# Binder recognition of a UPF0225 protein from Paraferrimonas

The site on this UPF0225 protein from Paraferrimonas mixes aromatic and aliphatic side chains with acids, bases and amides, spread over helices, strands and loops. A binder, here a 66-residue minibinder, faces the problem of covering nonpolar surface without stranding polar groups that water would otherwise satisfy. All structures and outcomes described here are computed predictions, and none comes from an assay.

Target: MSSACYCNSQLAYQDCCQPKHRDPATADTPEALMRSRFSAFCRRDSEYLIATHKHLQVPSAEELQQVFEHTQWLGLEIVSSAQDSDSTGWVEFKAWFKDSDSGKVDAIWEVSQFVRHNQQWYYTQGQQRKVNLPSRNEPCVCFSGKKFKKCCGA

Starting binder: MSLVEELERAVNSLSPDDIPIAARRFFNKHPKESRKAIKKYGESLPPDEELAEKFRLFVRYALIPF

The two are predicted to dock like this:
């Protein structure tokens, strides 16, 4: 029995992001790639993140390891997404995390741009938004079913 | 002003709420030089927990978006 996928799709990892981690071309949409990249952050898979990023200055494995060491990923919230053409699209999401050193909860709230090249989607770049924490009594961002104040917000 | 000095000023003077936009803008102007500045500033960071937290946030938004 396999675990639920890191990306909060409510599918098992083997039925959601694992196929993409084996072959990124199986991510048919910008959203599917974005979910697989979040799961790769959770799995500390720097090779996958580098391979699916199309930019002049892709992060190094060493830079990614620094992020992995200081970041506890809590959950992924997809706000919206679209495919603008056969080869371009975007995803707006919140990637919730806890700073491993301070214990403070925050999120990466981004509108990420994706391009398709040789039948494979790649992340390119994103625009950041300012983050607001959930209210204390809202459901926790990790999908535990607990209130935020009694889970990740404690 | 050098990139290291610009980075230092941003981290020292900005609230955490403003760091995400500033960090992304900083990186996008000169990605290669900004990486060098980030590394150099990080090596000289004084032992101050609030400053360290803001710098980690800056780095996350500058270098490691999804």
């Amino acid at each position: 029995m396999s675990s639920a996928c890191y990306c909060n799709s409510q599918l098992a990892y083997q039925d959601c992001c694992q196929p993409k981690h084996r072959d990124p071309a199986t991510a048919d949409t910008p959203e599917a790639l974005m979910r697989s990249r979040f799961s790769a952050f959770c799995r500390r898979d720097s090779e996958y993140l580098i391979a699916t990023h199309k930019h002049l200055q892709v992060p190094s494995a060493e830079e990614l390891q620094q992020v992995f060491e200081h970041t506890q990923w809590l959950g992924l919230e997809i706000v919206s997404s679209a495919q603008d053409s056969d080869s371009t699209g975007w995803v707006e999401f919140k990637a919730w995390f806890k700073d491993s050193d301070s214990g403070k909860v925050d999120a990466i709230w981004e509108v990420s741009q994706f391009v398709r090249h040789n039948q494979q989607w790649y992340y390119t770049q994103g625009q950041q938004r300012k983050v607001n924490l959930p209210s204390r009594n809202e459901p926790c961002v990790c999908f535990s079913g607990k209130k935020f104040k009694k889970c990740c917000g404690a | 002003m050098s990139l290291v000095e610009e980075l230092e000023r941003a981290v020292n003077s900005l609230s955490p709420d403003d760091i995400p936009i500033a960090a992304r803008r900083f990186f996008n102007k000169h990605p290669k030089e900004s990486r060098k500045a980030i590394k150099k500033y990080g090596e000289s960071l004084p032992p101050d927990e609030e400053l360290a937290e803001k710098f980690r946030l800056f780095v996350r938004y500058a270098l490691i978006p999804f």

In the starting model, the binder's C-terminal F66 lies among target M34, F38, F41, W73 and F93, while helices 2 to 4 supply polar contacts. Mutations always refer to the binder. Each candidate is made from, and compared with, the best design so far, called the reference.

1. Y61→F in helix 4 and P65→K in the C-terminal loop are predicted to be tolerated, with no net gain. F61 gives up the hydroxyl's hydrogen bond to the backbone of target A107 but packs against A107 and F97. K65 keeps the contact with target Y123, reaches H53 and bonds through its backbone to R37. Gains and losses may cancel, and the starting design remains the reference.

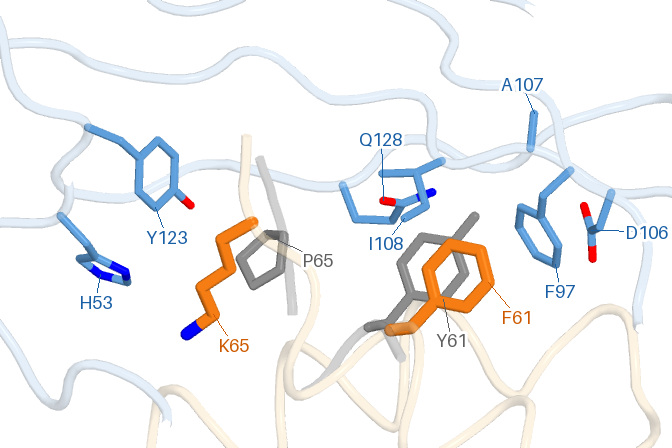
Y61→F and P65→K near target H53, F97, A107 and Y123, with old side chains gray, new ones orange and target residues blue. Dashes in these pictures mark polar contacts in a single prediction; some don't hold up in repeat predictions, and the text doesn't count them.

2. With K32→E in helix 3 and R60→L in helix 4, the candidate comes out ahead in the prediction. Position 32 only grazes target Q57 in either form. R60 has hydrogen bonds to target H70 and T71 and a salt bridge to D99, whereas L60 simply rests against T71. Those polar bonds may not repay the cost of desolvating arginine, although neither mutation is tested alone. Both are carried forward.

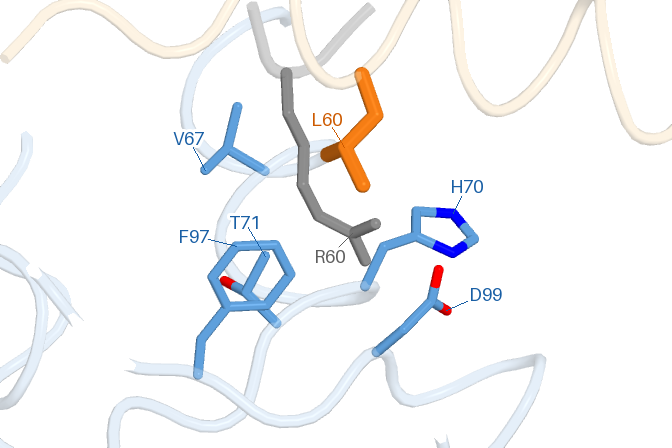
R60→L near target V67, H70, T71 and D99.

3. P20→S and R24→K in helix 2, R35→A in helix 3 and L63→F in helix 4 are together computed to be unfavorable. S20 largely loses touch with target Q128, K24 drops the salt bridge to E110, and A35 can neither bond to Q57 nor pair with E63. The added packing of F63 against target P59 apparently does not compensate, and the reference stands.

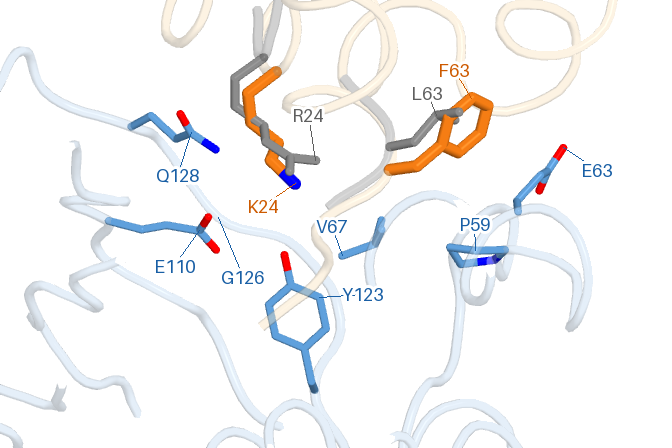
R24→K and L63→F near target P59, E63, E110 and Q128.

4. L57→Q in helix 4, combined with P65→K in the loop, leaves the prediction essentially unchanged. Residue 57 stays at the fringe of target D99. K65 trades proline's packing on target F41, P59 and L64 for contact with Y123 and a hydrogen bond to the Q57 backbone, seemingly an even exchange. Neither mutation is kept.

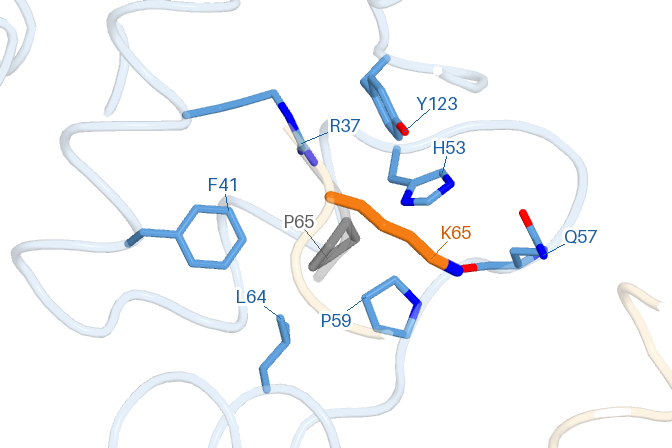
P65→K near target F41, Q57, P59, L64 and Y123.

5. The pair R24→H in helix 2 and P65→R in the loop is predicted to be advantageous. H24 replaces the salt bridge to target E110 with hydrogen bonds to Q128 and the G126 backbone, while R65 makes only glancing contacts. Binder N28 and R35 also gain hydrogen bonds, to target Q57 and the V58 backbone respectively. This richer network may account for the gain, and the candidate becomes the reference.

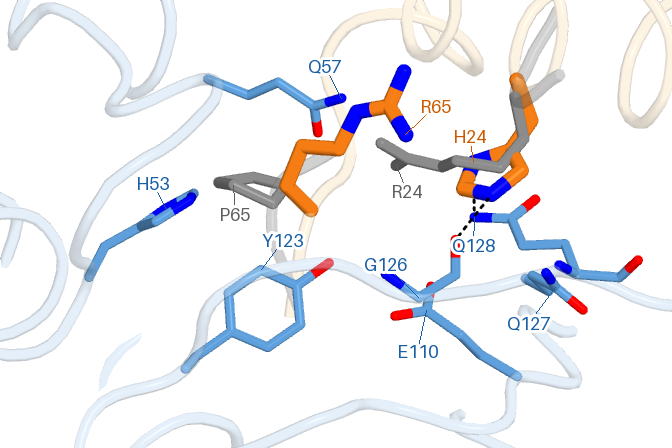
P65→R and R24→H near target H53, E110, Y123, G126 and Q128.

6. H24→Y and N28→S in helix 2, with Y61→I in helix 4, come out far behind in the prediction. In the reference, H24 and N28 both bond to the backbone of target G126, and Y61 covers F97 and I108 while bonding to D106. The candidate has no reliable modelled placement, so its contacts cannot explain the loss. It is set aside.

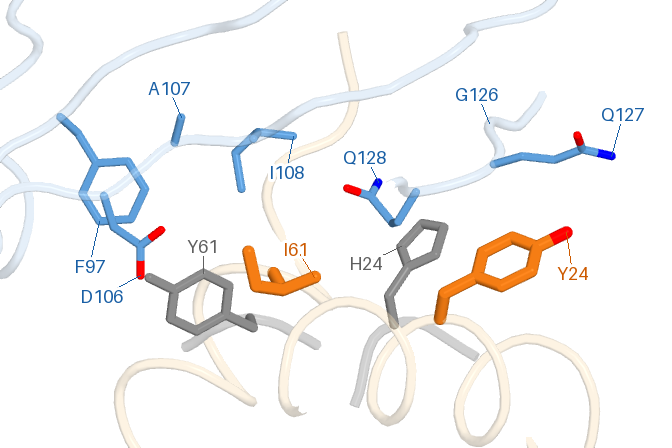
H24→Y and Y61→I near target F97, D106, I108, G126 and Q128.

7. A37→V in helix 3, L63→I in helix 4 and F66→L at the C-terminus are computed to be favorable. Residue 37 makes no lasting contact before or after. I63 stays against target E63 and exchanges Q66 for the nonpolar V67. L66 touches less of the pocket than phenylalanine but retains target F38, F41 and F93, so a hydrophobic group smaller than a ring seems sufficient. All three mutations enter the reference.

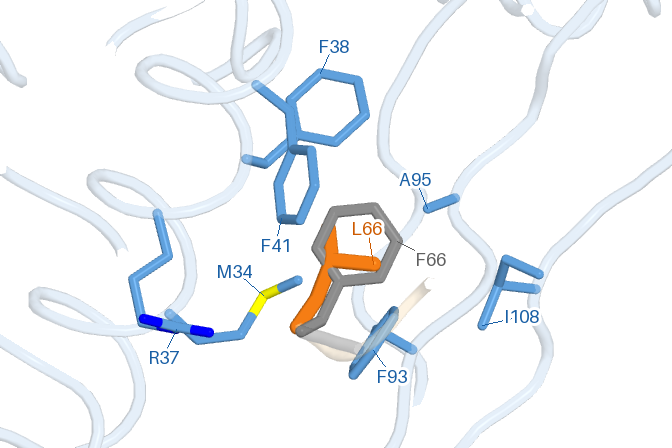
F66→L near target M34, F38, F41, F93 and A95.

8. H24→R in helix 2, together with E53→R, V59→I and Y61→F in helix 4, comes out ahead in the prediction. The restored R24 regains the salt bridge to target E110 while holding the G126 backbone. I59, like valine, packs on target Q66, and F61 loses a hydrogen bond to D106 but adds packing on A107. R53, replacing a disengaged glutamate, approaches the like charge of target K104, which should be no help. The credit cannot be divided, and all four are carried forward.

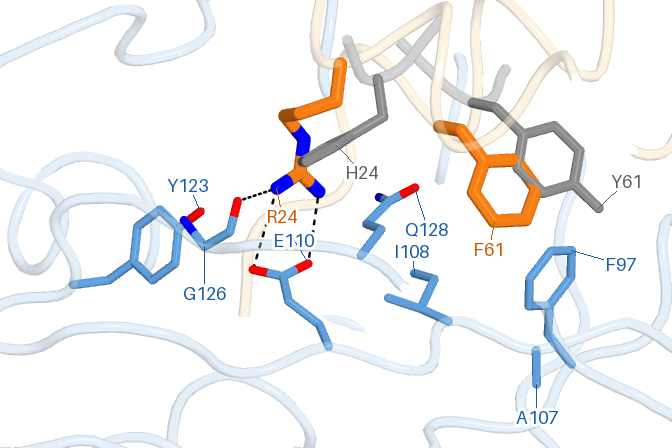
Y61→F and H24→R near target F97, A107, I108, E110 and G126.

9. L7→I in helix 1, R35→H in helix 3 and L57→I in helix 4 are predicted to be severely damaging. Positions 7 and 57 have little or no contact with the target. H35 still hydrogen-bonds to target E63 but loses the salt bridge and the bond to the V58 backbone. The shorter, mostly neutral histidine is the likeliest cause, and the reference is retained.

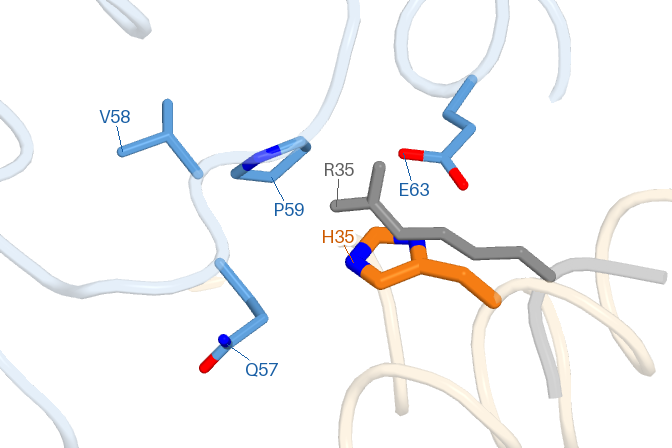
R35→H near target Q57, V58, P59 and E63.

10. The prediction scarcely moves for R9→E in helix 1 and I63→L in helix 4. Residue 9 is off the interface with either charge. L63 loses target L64 but keeps E63 and V67, suggesting that either isomer can cover this patch. The reference does not change.

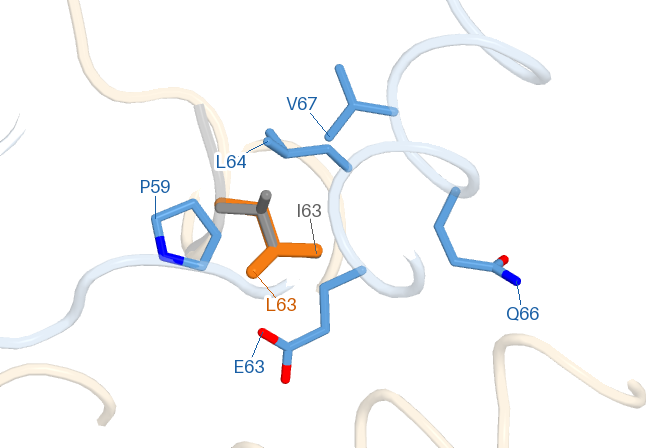
I63→L near target E63, L64 and V67.

11. R56→H, I59→M and I63→P in helix 4, plus the terminal L66→I, are computed to be strongly unfavorable. The binder adopts a different pose. I66 still occupies the pocket, but H56 leaves target H70 and D101 for Q57 and E63, M59 loses Q66, and P63 moves from V67 to Q128. Proline lacks a backbone NH and may distort the helix, though the other mutations could contribute. None is kept.

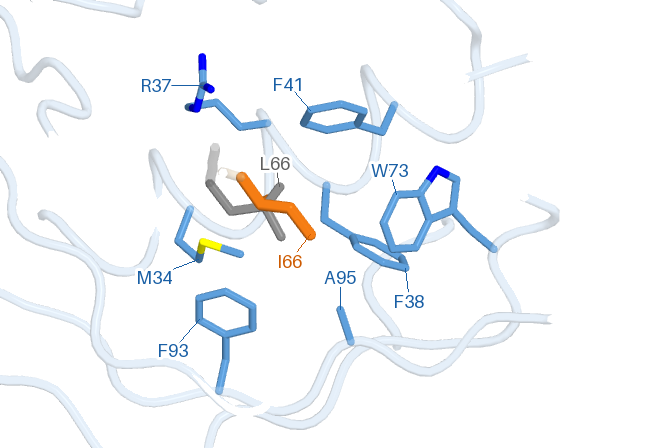
L66→I near target M34, F38, F41, W73 and F93.

12. With R35→H in helix 3 and I63→L in helix 4, the candidate falls far behind in the prediction and is dropped. H35 again bonds to target E63 without the salt bridge or the V58 backbone bond, while L63 still covers E63 and V67. Since I63→L is tolerated in candidate 10, the loss points to position 35, where arginine's charge and reach appear to matter.

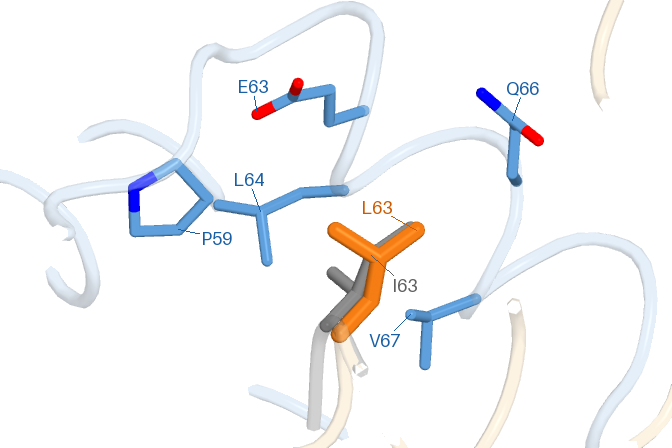
I63→L near target E63, L64, Q66 and V67.

13. F27→G in helix 2 and G42→L in helix 3 are predicted to be damaging. Removing the ring nearly abolishes packing against target Q57, and glycine may also loosen the helix. L42 gains contact with target E63 and Q66, but binder R35 and I59 lose their packing on those same residues, as though crowded out. The reference holds.

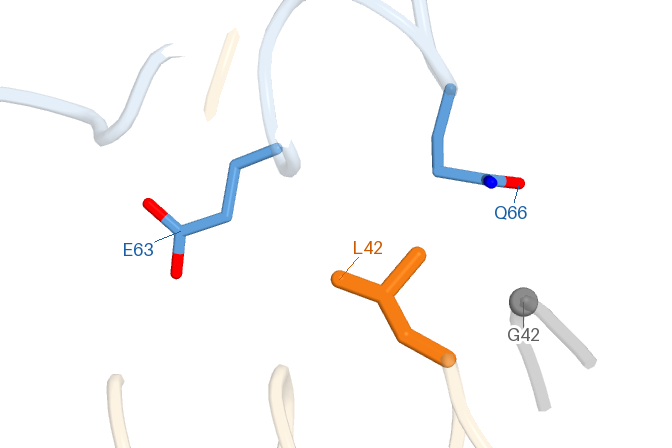
G42→L near target E63 and Q66.

14. The combination of R24→Q in helix 2, P31→R in helix 3, R53→Y in helix 4 and the terminal L66→Q is computed to be highly unfavorable. Q24 loses the salt bridge to target E110, R31 only brushes the Q57 on which proline packs, and Y53 settles against D99 and K104. Binder Q66 abandons the pocket for polar partners at target H53, H55 and E63. An amide is plausibly a poor match for that hydrophobic cavity, and the candidate is discarded.

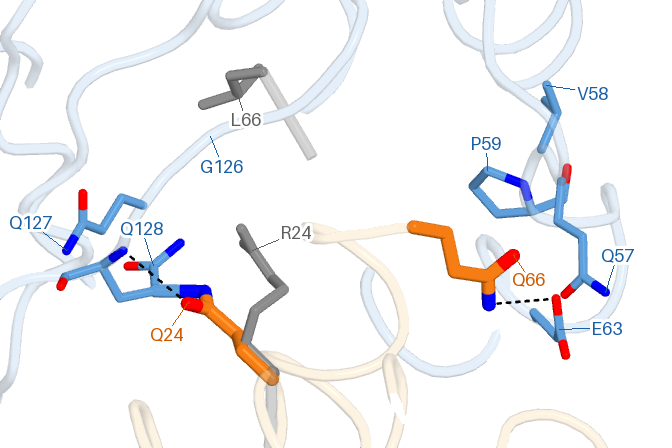
L66→Q and R24→Q near target Q57, P59, E63 and Q128, with the old binder laid onto the new pose.

15. D18→E in helix 2, R53→K and F61→L in helix 4 and R65→K in the loop come out far behind in the prediction. E18 loses the salt bridge to target K130, K53 moves clear of K104, and K65 keeps Y123 but loses H53. L61 touches only target I108, where the ring also spans F97, D106 and A107. These conservative substitutions seem to lose complementarity of shape and reach, and none is adopted.

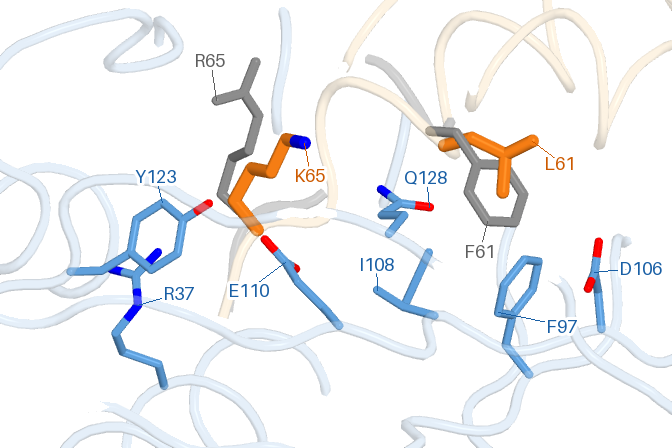
R65→K and F61→L near target R37, F97, D106, I108 and Y123.

16. A62→Y and I63→L, both in helix 4, are predicted to be very damaging. L63 packs as it does in candidate 10, which directs suspicion to the tyrosine. Unlike alanine, Y62 skims target Q57, while binder F27 and P31 lose their packing on that residue and R35 its packing on E63. The added bulk may push these neighbors aside, and the reference is kept.

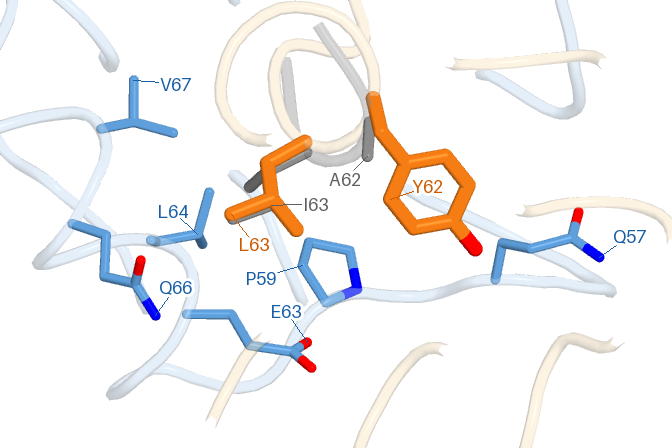
I63→L and A62→Y near target Q57, P59, E63 and V67.

Candidate 8 is the best design overall. It comes out far ahead of the starting binder in the prediction, and its interface is modelled with confidence.

Final binder: MSLVEELERAVNSLSPDDIPIAARRFFNKHPEESRKVIKKYGESLPPDEELARKFRLFILFAIIRL

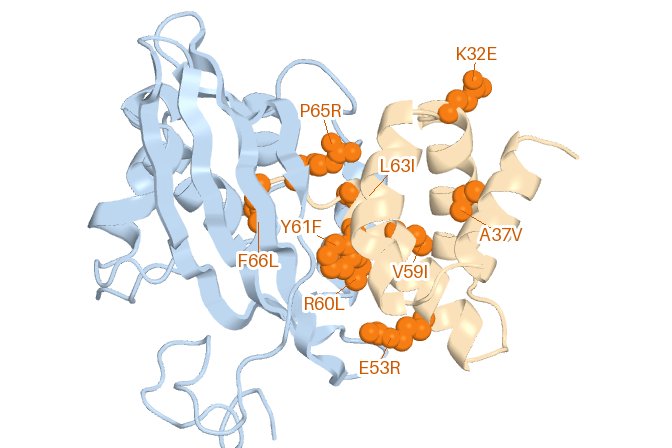
The final complex, with the target pale blue, the binder pale orange and side chains that differ from the start as orange spheres.

The predictions favor a nonpolar C-terminal region bordered by well-placed charges, although most of the evidence comes from combined mutations. Binder position 66 needs a hydrophobic side chain, such as leucine, for the pocket of target M34, F38, F41 and F93. Aliphatic residues at binder 60, 63 and 64 cover target V67 and its surroundings, and an aromatic ring at 61 spans target F97 and I108.

Among polar contacts, the best-supported preference is arginine at binder 35, pairing with target E63 and bonding to the V58 backbone. The favored design also pairs binder D18 with target K130, R56 with D101 and R24 with E110, though histidine also serves at 24. Its F27 and P31 pack against target Q57. The predictions argue against shortening residue 35 or adding bulk at 62. Less certainly, they also disfavor a polar residue at 66, an aliphatic one at 61, proline at 63, and glycine at 27 combined with leucine at 42.